Side-chain swaps in a minibinder against a Streptomyces DsbA family protein

The target is a DsbA family protein from an unclassified Streptomyces: MSDSSSAAPVVLDVWCDLQCPDCHRALTDVHALRARYGDRIDVRLRHFPLEKNRHAYAAAQAAEEAVAQGSGRPYIEAVLARTADLAGGGEKLLVEVARELDLDAEEFDTALIDGRHMLIVDADQAEGKAIGVTGTPTYVIGGERLDGGKSQEGLRERIEEIADRLLAEQG

The starting binder, which is the first template, has 64 residues: SLVEILSKLSASELKDAYEEAREKIKKVAKDKKERKRMVRAAQEIYFKAKAKREGRPYVSPFLN

Predicted structure:
Amino acid sequence: MSDSSSAAPVVLDVWCDLQCPDCHRALTDVHALRARYGDRIDVRLRHFPLEKNRHAYAAAQAAEEAVAQGSGRPYIEAVLARTADLAGGGEKLLVEVARELDLDAEEFDTALIDGRHMLIVDADQAEGKAIGVTGTPTYVIGGERLDGGKSQEGLRERIEEIADRLLAEQG
Amino acid sequence: SLVEILSKLSASELKDAYEEAREKIKKVAKDKKERKRMVRAAQEIYFKAKAKREGRPYVSPFLN
Repeated sequence: MSDSSSAAPVVLDVWCDLQCPDCHRALTDVHALRARYGDRIDVRLRHFPLEKNRHAYAAAQAAEEAVAQGSGRPYIEAVLARTADLAGGGEKLLVEVARELDLDAEEFDTALIDGRHMLIVDADQAEGKAIGVTGTPTYVIGGERLDGGKSQEGLRERIEEIADRLLAEQG
Repeated sequence: SLVEILSKLSASELKDAYEEAREKIKKVAKDKKERKRMVRAAQEIYFKAKAKREGRPYVSPFLN
């Protein structure tokens, strides 16, 4: 349930590569932040496929197709749970996950072949580079960029500290 | 060259050119394999033109 009568939510951008195991581990913190703040935080996935991750660019496009079909979060979480399988299986895994979630897998295959979502992914990646993102996951909140790629220790606490300050300033 | 011509477009115009190319490919490609090949070529042209417009070396997001 949301309360639409108060100030805008605090935005947390999470720059992610869907083949990156550290982004899978970040889901624990994302779930905890959503549980703690509810509608007062807007946690947004931003695409940042890394060049070294062979299938990350296709995975980002597949995630956008899942969003178009109304199931973005379940799809993203399912793909992130299988980063090792994605490294070996590539685009076939992306369509298989869609099928397992009862999405329109034929349309997934078509979207990937047609490059339907390339420009959305390109725009996210370009914005990430422009603000200094170099690895994943990277968190951006309140103008502060937090690098989660080496260690996520203390990062949720720092994010909460910033979120609490921003929410207090709105009051 | 096509890359050179496209690199002189604005970011918005370059994106429109890519989308127009995708729509044309849907009409002319005879099967799925050809459609995939032609779309990949359009994507590479887009990224080469973008890199040239930005004064950066081209780096392919398609490592195969």

All structures here are modelled, and every effect on binding is predicted from those models rather than measured.

The first step combines K15D and Y18I in the binder's second helix and gives a far poorer predicted binder. Asp15 still rests on the target's Leu119, and Ile18 keeps the tyrosine's contacts with target Met118 and Leu119. Isoleucine, however, cannot make the hydrogen bond from Tyr18 to the backbone of target Gly115. Binder Arg22 and Tyr46 also lose some packing. The missing bond is a plausible cause, though the swaps cannot be separated.

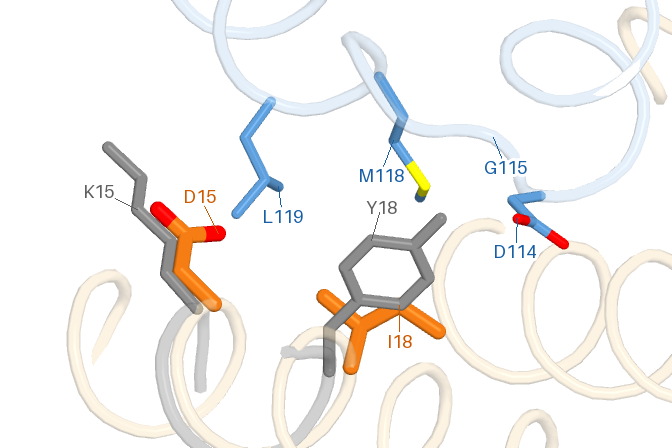
Y18I and K15D near target Asp114, Gly115, Met118 and Leu119, with old side chains in gray, new ones in orange and target residues in blue. Throughout, dashed lines are the polar contacts of just the one model drawn; the text counts only contacts that most of the models share.

With Y46N and L63Y, the design ranks far lower than the template. In the binder's third helix, Tyr46 lies against target Met118, Leu119 and Asp122 and hydrogen-bonds to the aspartate, while Leu63, in the tail, meets target Arg54. The variant cannot be placed reliably on the target. Asparagine is probably too short and polar to cover the same surface, but the tail swap may share the blame.

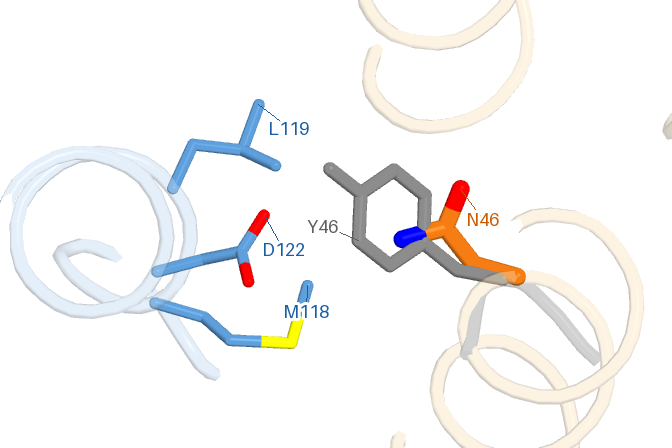
Y46N overlaid on the template's pose, with target Met118, Leu119 and Asp122.

F47I, tried alone, makes a much poorer predicted binder. The ring of binder Phe47 sits against target Met118 and Asp122, whereas Ile47 only grazes target Tyr57. A new salt bridge from binder Arg40 to target Glu91 does not compensate. Hydrophobicity alone seems insufficient here, perhaps because a branched side chain fits differently from a flat ring.

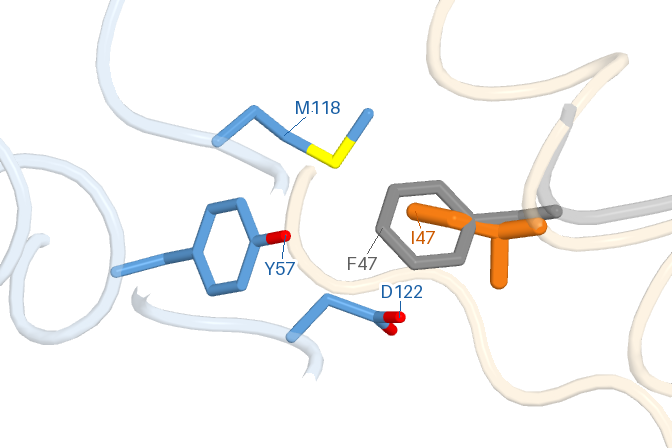
F47I with target Tyr57, Met118 and Asp122.

The next step pairs R22N with F47L and ranks far lower. Asn22 preserves the arginine's hydrogen bond to the backbone of target Asp114 but gives up its contact with target Gly115. Leu47 merely skims target Tyr57, Met118 and Asp122, and binder Tyr46 loses its packing against Asp122. Both swaps thin the interface, so either could be responsible.

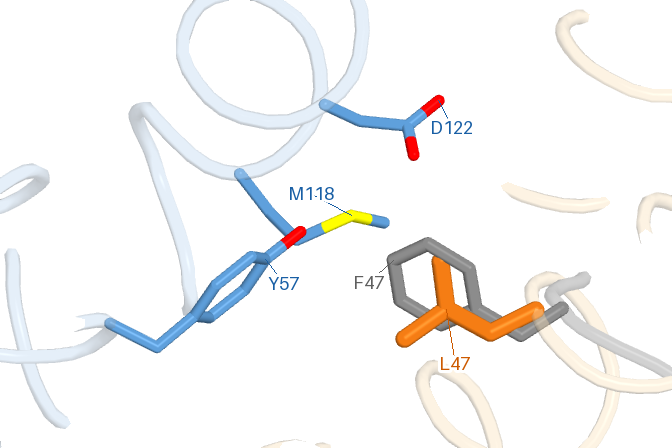
F47L beside target Tyr57, Met118 and Asp122.

Q43E and P61S together also yield a far poorer predicted binder. In the template, Gln43 leans on target Met118 and Pro61 on target Tyr57; the variant has no dependable bound arrangement to compare. An added acid may be unwelcome near this acidic face of the target, and serine may loosen the tail, but neither idea is tested separately.

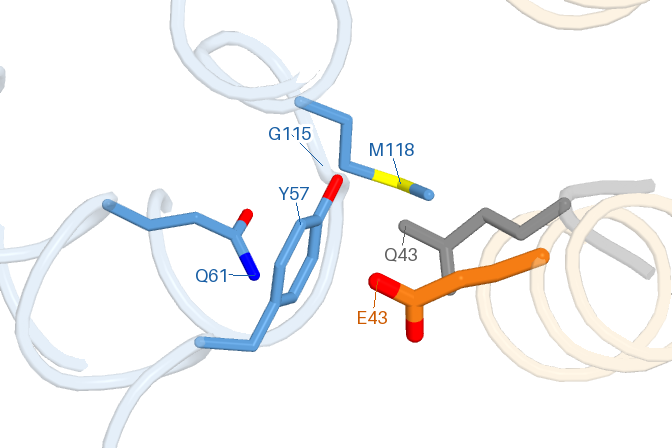
Q43E among target Tyr57, Gln61, Gly115 and Met118.

Swapping in K36E and L63T leaves the ranking about where it was. Glu36 keeps the lysine's contact with target Ile113, although it brings a negative charge near target Glu91. Thr63 loses the leucine's contact with target Arg54 and finds no lasting replacement. Both positions appear tolerant, and the template is unchanged.

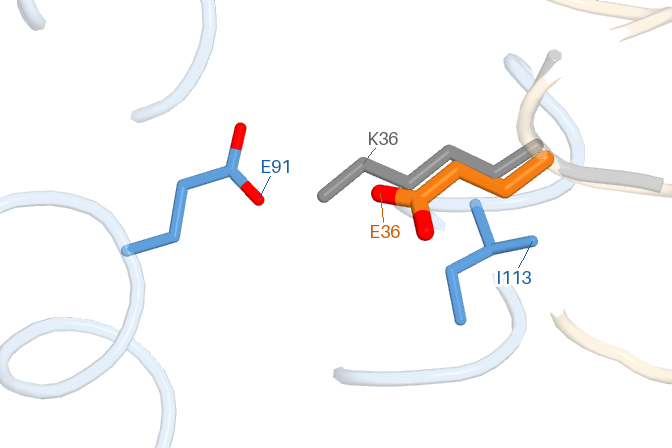
K36E with target Glu91 and Ile113.

P61K ranks about level with the template and is not kept. Like proline, Lys61 lies against target Tyr57. It adds a hydrogen bond to target Gln125 but also approaches the positive charge of target Lys129, so the gain and the repulsion may cancel. Proline itself is apparently dispensable here.

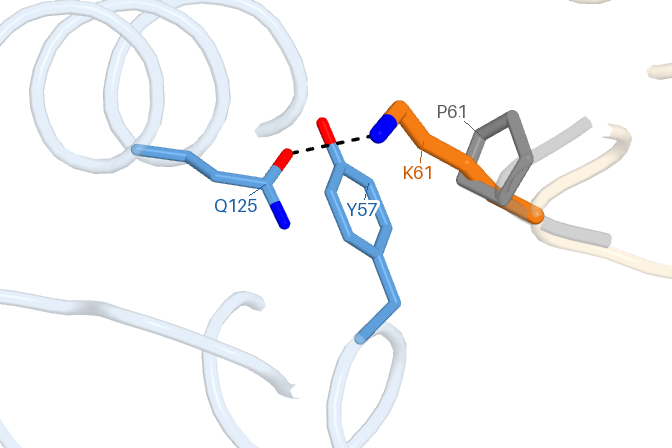
P61K with target Tyr57 and Gln125.

The combination of Y18R and K32I ranks far lower, and its position on the target is uncertain. It removes both the tyrosine that links target Gly115, Met118 and Leu119 and the lysine that pairs with target Asp109 while lying along Ile113. Arginine may suit the hydrophobic patch poorly, and isoleucine cannot form a salt bridge, so each swap offers a possible explanation.

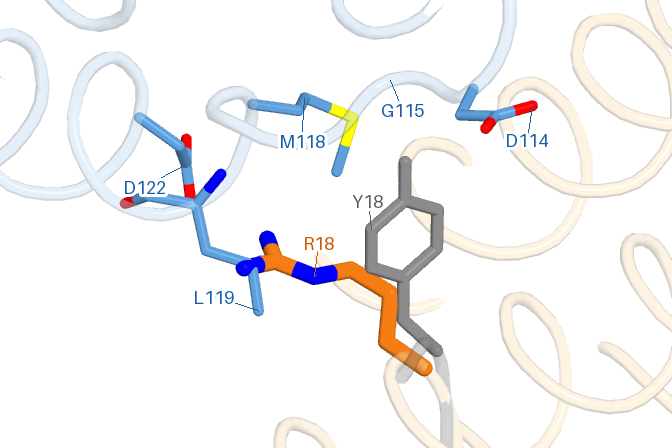
Y18R overlaid on the template's pose, with target Asp114, Gly115, Met118, Leu119 and Asp122.

R22E on its own is a far poorer predicted binder. Where Arg22 bonds to the backbone of target Asp114 and rests on Gly115, Glu22 only brushes these residues and target Arg116. Binder Tyr18 also loses its bond to Gly115. Glutamate cannot donate the arginine's hydrogen bond and is probably repelled by Asp114, with effects that seem to spread to the neighbouring tyrosine.

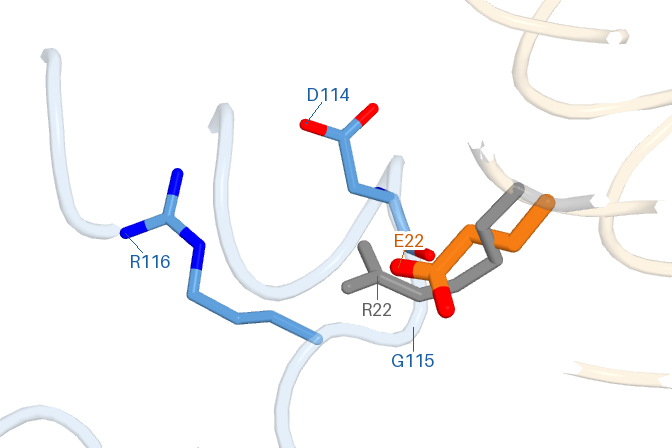
R22E beside target Asp114, Gly115 and Arg116.

R35M, in the third helix, gives a better predicted binder. Arg35 forms a salt bridge with target Asp114, whereas Met35 simply fits against that residue. Binder Arg22 now takes over the salt bridge and also contacts target Arg116, while binder Lys32 gains a salt bridge to target Glu106. One reading is that the arginines compete for the same acid, and a neutral side chain at position 35 lets Arg22 settle more closely. R35M is carried forward in the new template.

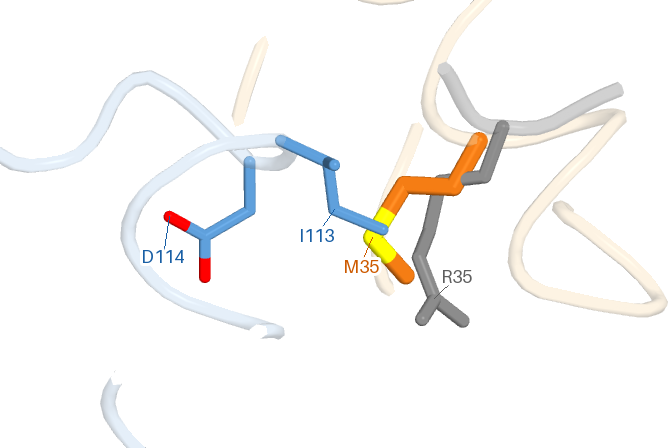
R35M with target Ile113 and Asp114.

Adding V39I and K50L to this template lowers its rank. Ile39 touches target Asp114 as valine does, gaining no new partner from its extra carbon. Leu50 loses the lysine's salt bridge to target Asp122 and hardly reaches it, and the link from binder Lys32 to target Glu106 also disappears. The lost charge pairs are a likely cost, though crowding by Ile39 cannot be excluded.

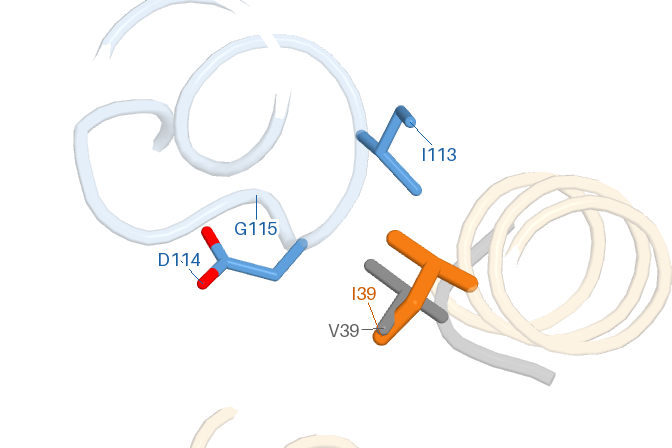
V39I near target Ile113, Asp114 and Gly115.

The single swap K32L ranks far lower. In the template, Lys32 runs along target Ile113 and ends in salt bridges to target Glu106 and Asp109. No trustworthy complex emerges for the variant. Leucine could imitate the lysine's hydrocarbon stem but not its charged tip, which suggests that the charge matters here.

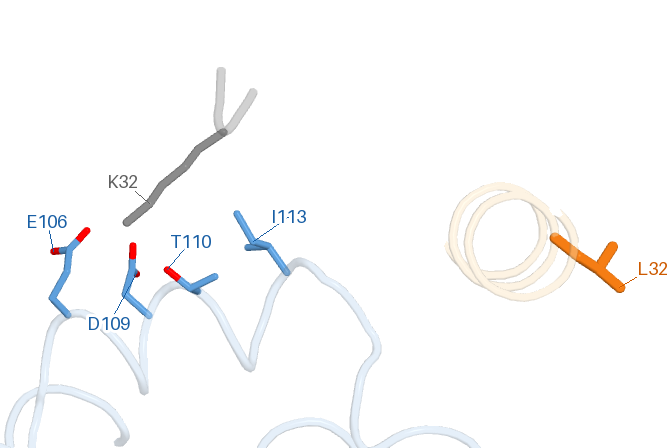
K32L overlaid on the template's pose, with target Glu106, Asp109, Thr110 and Ile113.

R22Y produces a much poorer predicted binder. Tyr22 lies against target Ile113 and Asp114 without the arginine's salt bridge or backbone hydrogen bond, and the binder shifts on the target. Its Tyr18 switches hydrogen-bonding partner from the backbone of Gly115 to that of Ile113, and both Tyr18 and binder Glu19 leave target Leu119. Arg22 thus appears to help hold the second helix in register.

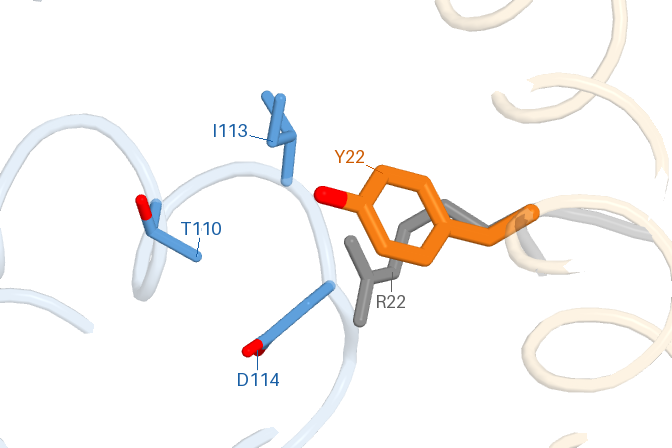
R22Y with the old binder overlaid on the new pose, beside target Thr110, Ile113 and Asp114.

A step combining R22K and Y46Q ranks far lower, with no reliable placement of the binder. Lysine retains the positive charge but lacks the broad guanidinium group that helps Arg22 engage both the side chain and backbone of target Asp114. Glutamine might still bond to target Asp122 but has no ring to cover target Met118 and Leu119. Either loss could account for the result.

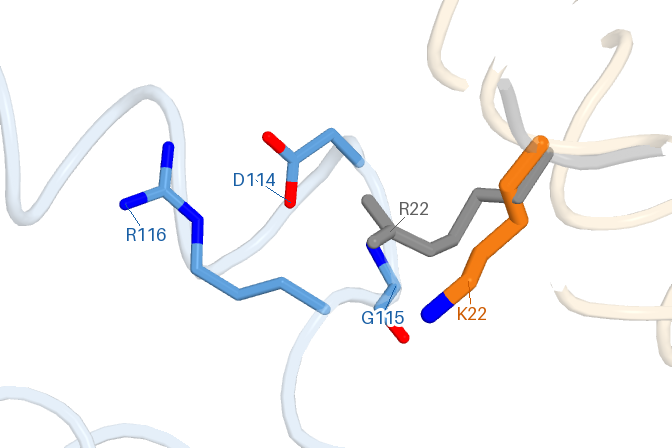
R22K overlaid on the template's pose, with target Asp114, Gly115 and Arg116.

K32R makes little difference to the ranking. Arg32 keeps the salt bridge to target Asp109 and the contact with target Ile113, and exchanges the bridge to target Glu106 for a hydrogen bond to the Asp109 backbone. Set beside K32L, this suggests that either long, positive side chain will serve. The template retains lysine.

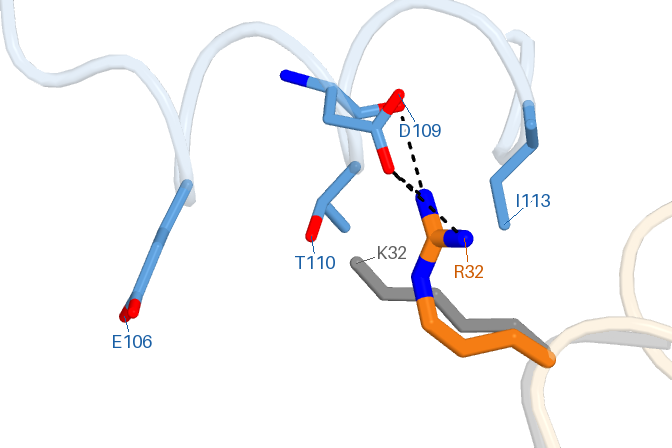
K32R among target Glu106, Asp109, Thr110 and Ile113.

With F47S and V59D, the design is a far poorer predicted binder, and its contacts cannot be assigned with confidence. Serine removes the ring that meets target Met118 and Asp122. Aspartate replaces a valine that lightly touches target Glu51, potentially bringing like charges together. The earlier F47I result makes the ring a suspect without clearing V59D.

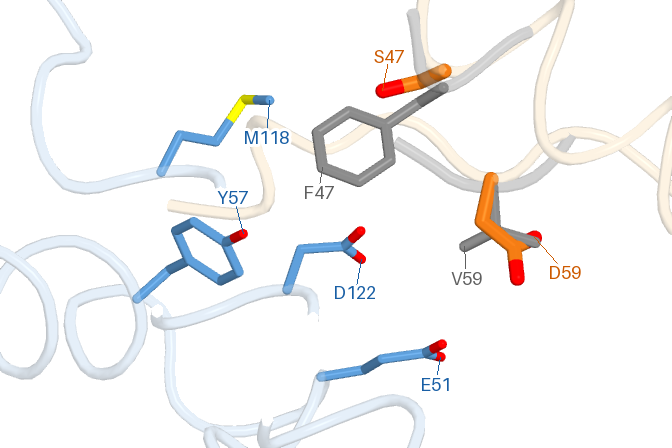
F47S and V59D overlaid on the template's pose, with target Glu51, Tyr57, Met118 and Asp122.

Y18L together with K36R ranks lower than the template. Leu18 maintains contact with target Met118 and Leu119 but, like isoleucine earlier, cannot bond to the backbone of target Gly115. Binder Arg22 also loses its packing against target Asp114. Arg36 stays on target Ile113 and gains a salt bridge to target Glu91, which apparently fails to offset these losses.

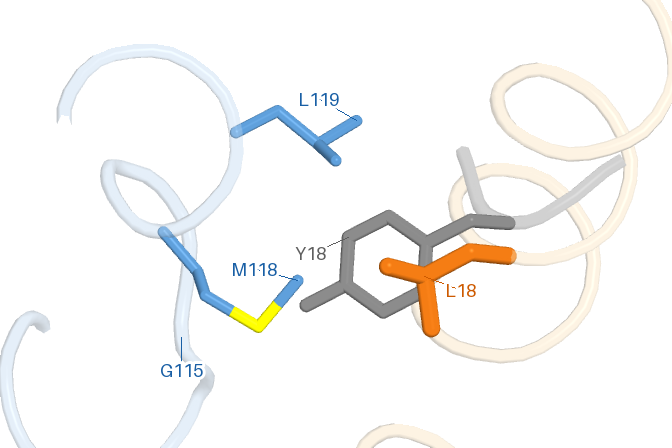
Y18L with target Gly115, Met118 and Leu119.

Pairing K26V with K36R gives a better predicted binder. Arg36 again reaches target Glu91 while resting on Ile113, this time with binder Tyr18 intact. Val26 makes glancing contact with target Asp114, where Lys26 has no consistent partner, and binder Glu19 comes away from target Leu119. The new salt bridge is the most visible gain, but neither swap is tested alone, and the earlier tolerance of Glu36 cautions against crediting it entirely. Both swaps enter the template.

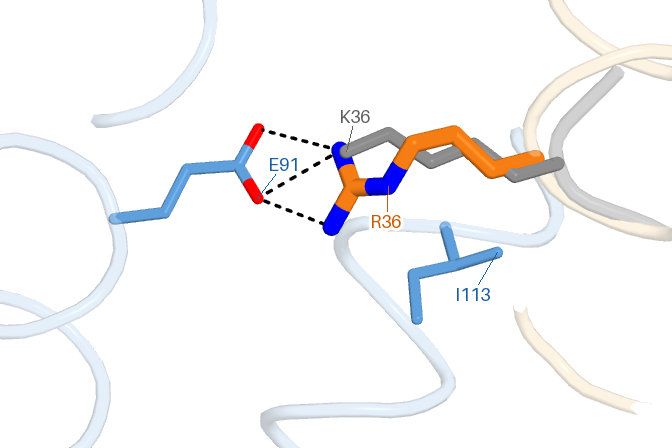
K36R with target Glu91 and Ile113.

On this template, F47A ranks lower. Ala47 has no sustained contact with the target, leaving Met118 and Asp122 without the ring, and binder Tyr46 again loses its packing against Asp122. The drop is smaller than for F47I, although the templates differ; the contacts do not explain that difference. Phenylalanine stays.

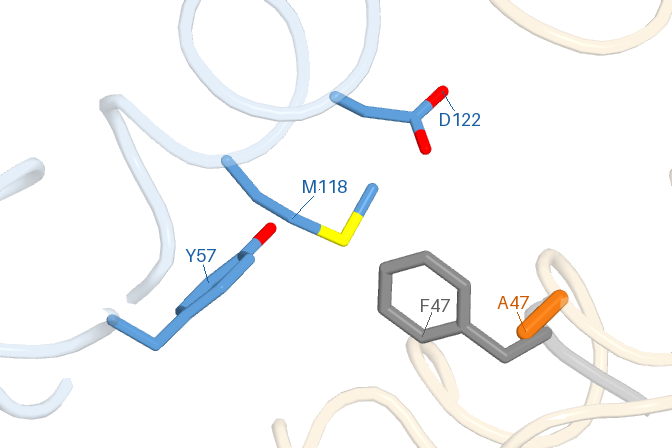
F47A near target Tyr57, Met118 and Asp122.

The best design carries K26V, R35M and K36R, ranks higher than the starting binder and has a confidently modelled interface: SLVEILSKLSASELKDAYEEAREKIVKVAKDKKEMRRMVRAAQEIYFKAKAKREGRPYVSPFLN

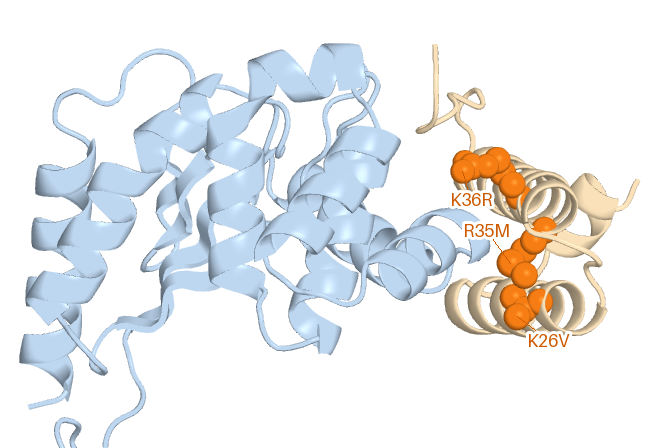
The whole final complex, with the target in pale blue, the binder in pale orange and the side chains from K26V, R35M and K36R as orange spheres.

Against this target, the predictions favor a binder that sets aromatic rings around the target's Met118 and Leu119 and long, positive side chains opposite the nearby acids. Single swaps give the firmest support to binder Arg22 at target Asp114, lysine or arginine at binder position 32 beside target Asp109, and binder Phe47 against target Met118 and Asp122. They also favor neutral methionine over another arginine at position 35. Paired swaps suggest, less directly, keeping binder Tyr18 and Tyr46, which combine packing with hydrogen bonds to target Gly115 and Asp122 respectively. Similar evidence supports binder Lys50 opposite target Asp122, and binder Arg36, accompanied by Val26, opposite target Glu91.

The binder's tail tolerates some change at positions 61 and 63. The changes the predictions disfavor are an acid or a ring at position 22, loss of charge at position 32, and replacement of the central aromatic residues with aliphatic or small polar ones.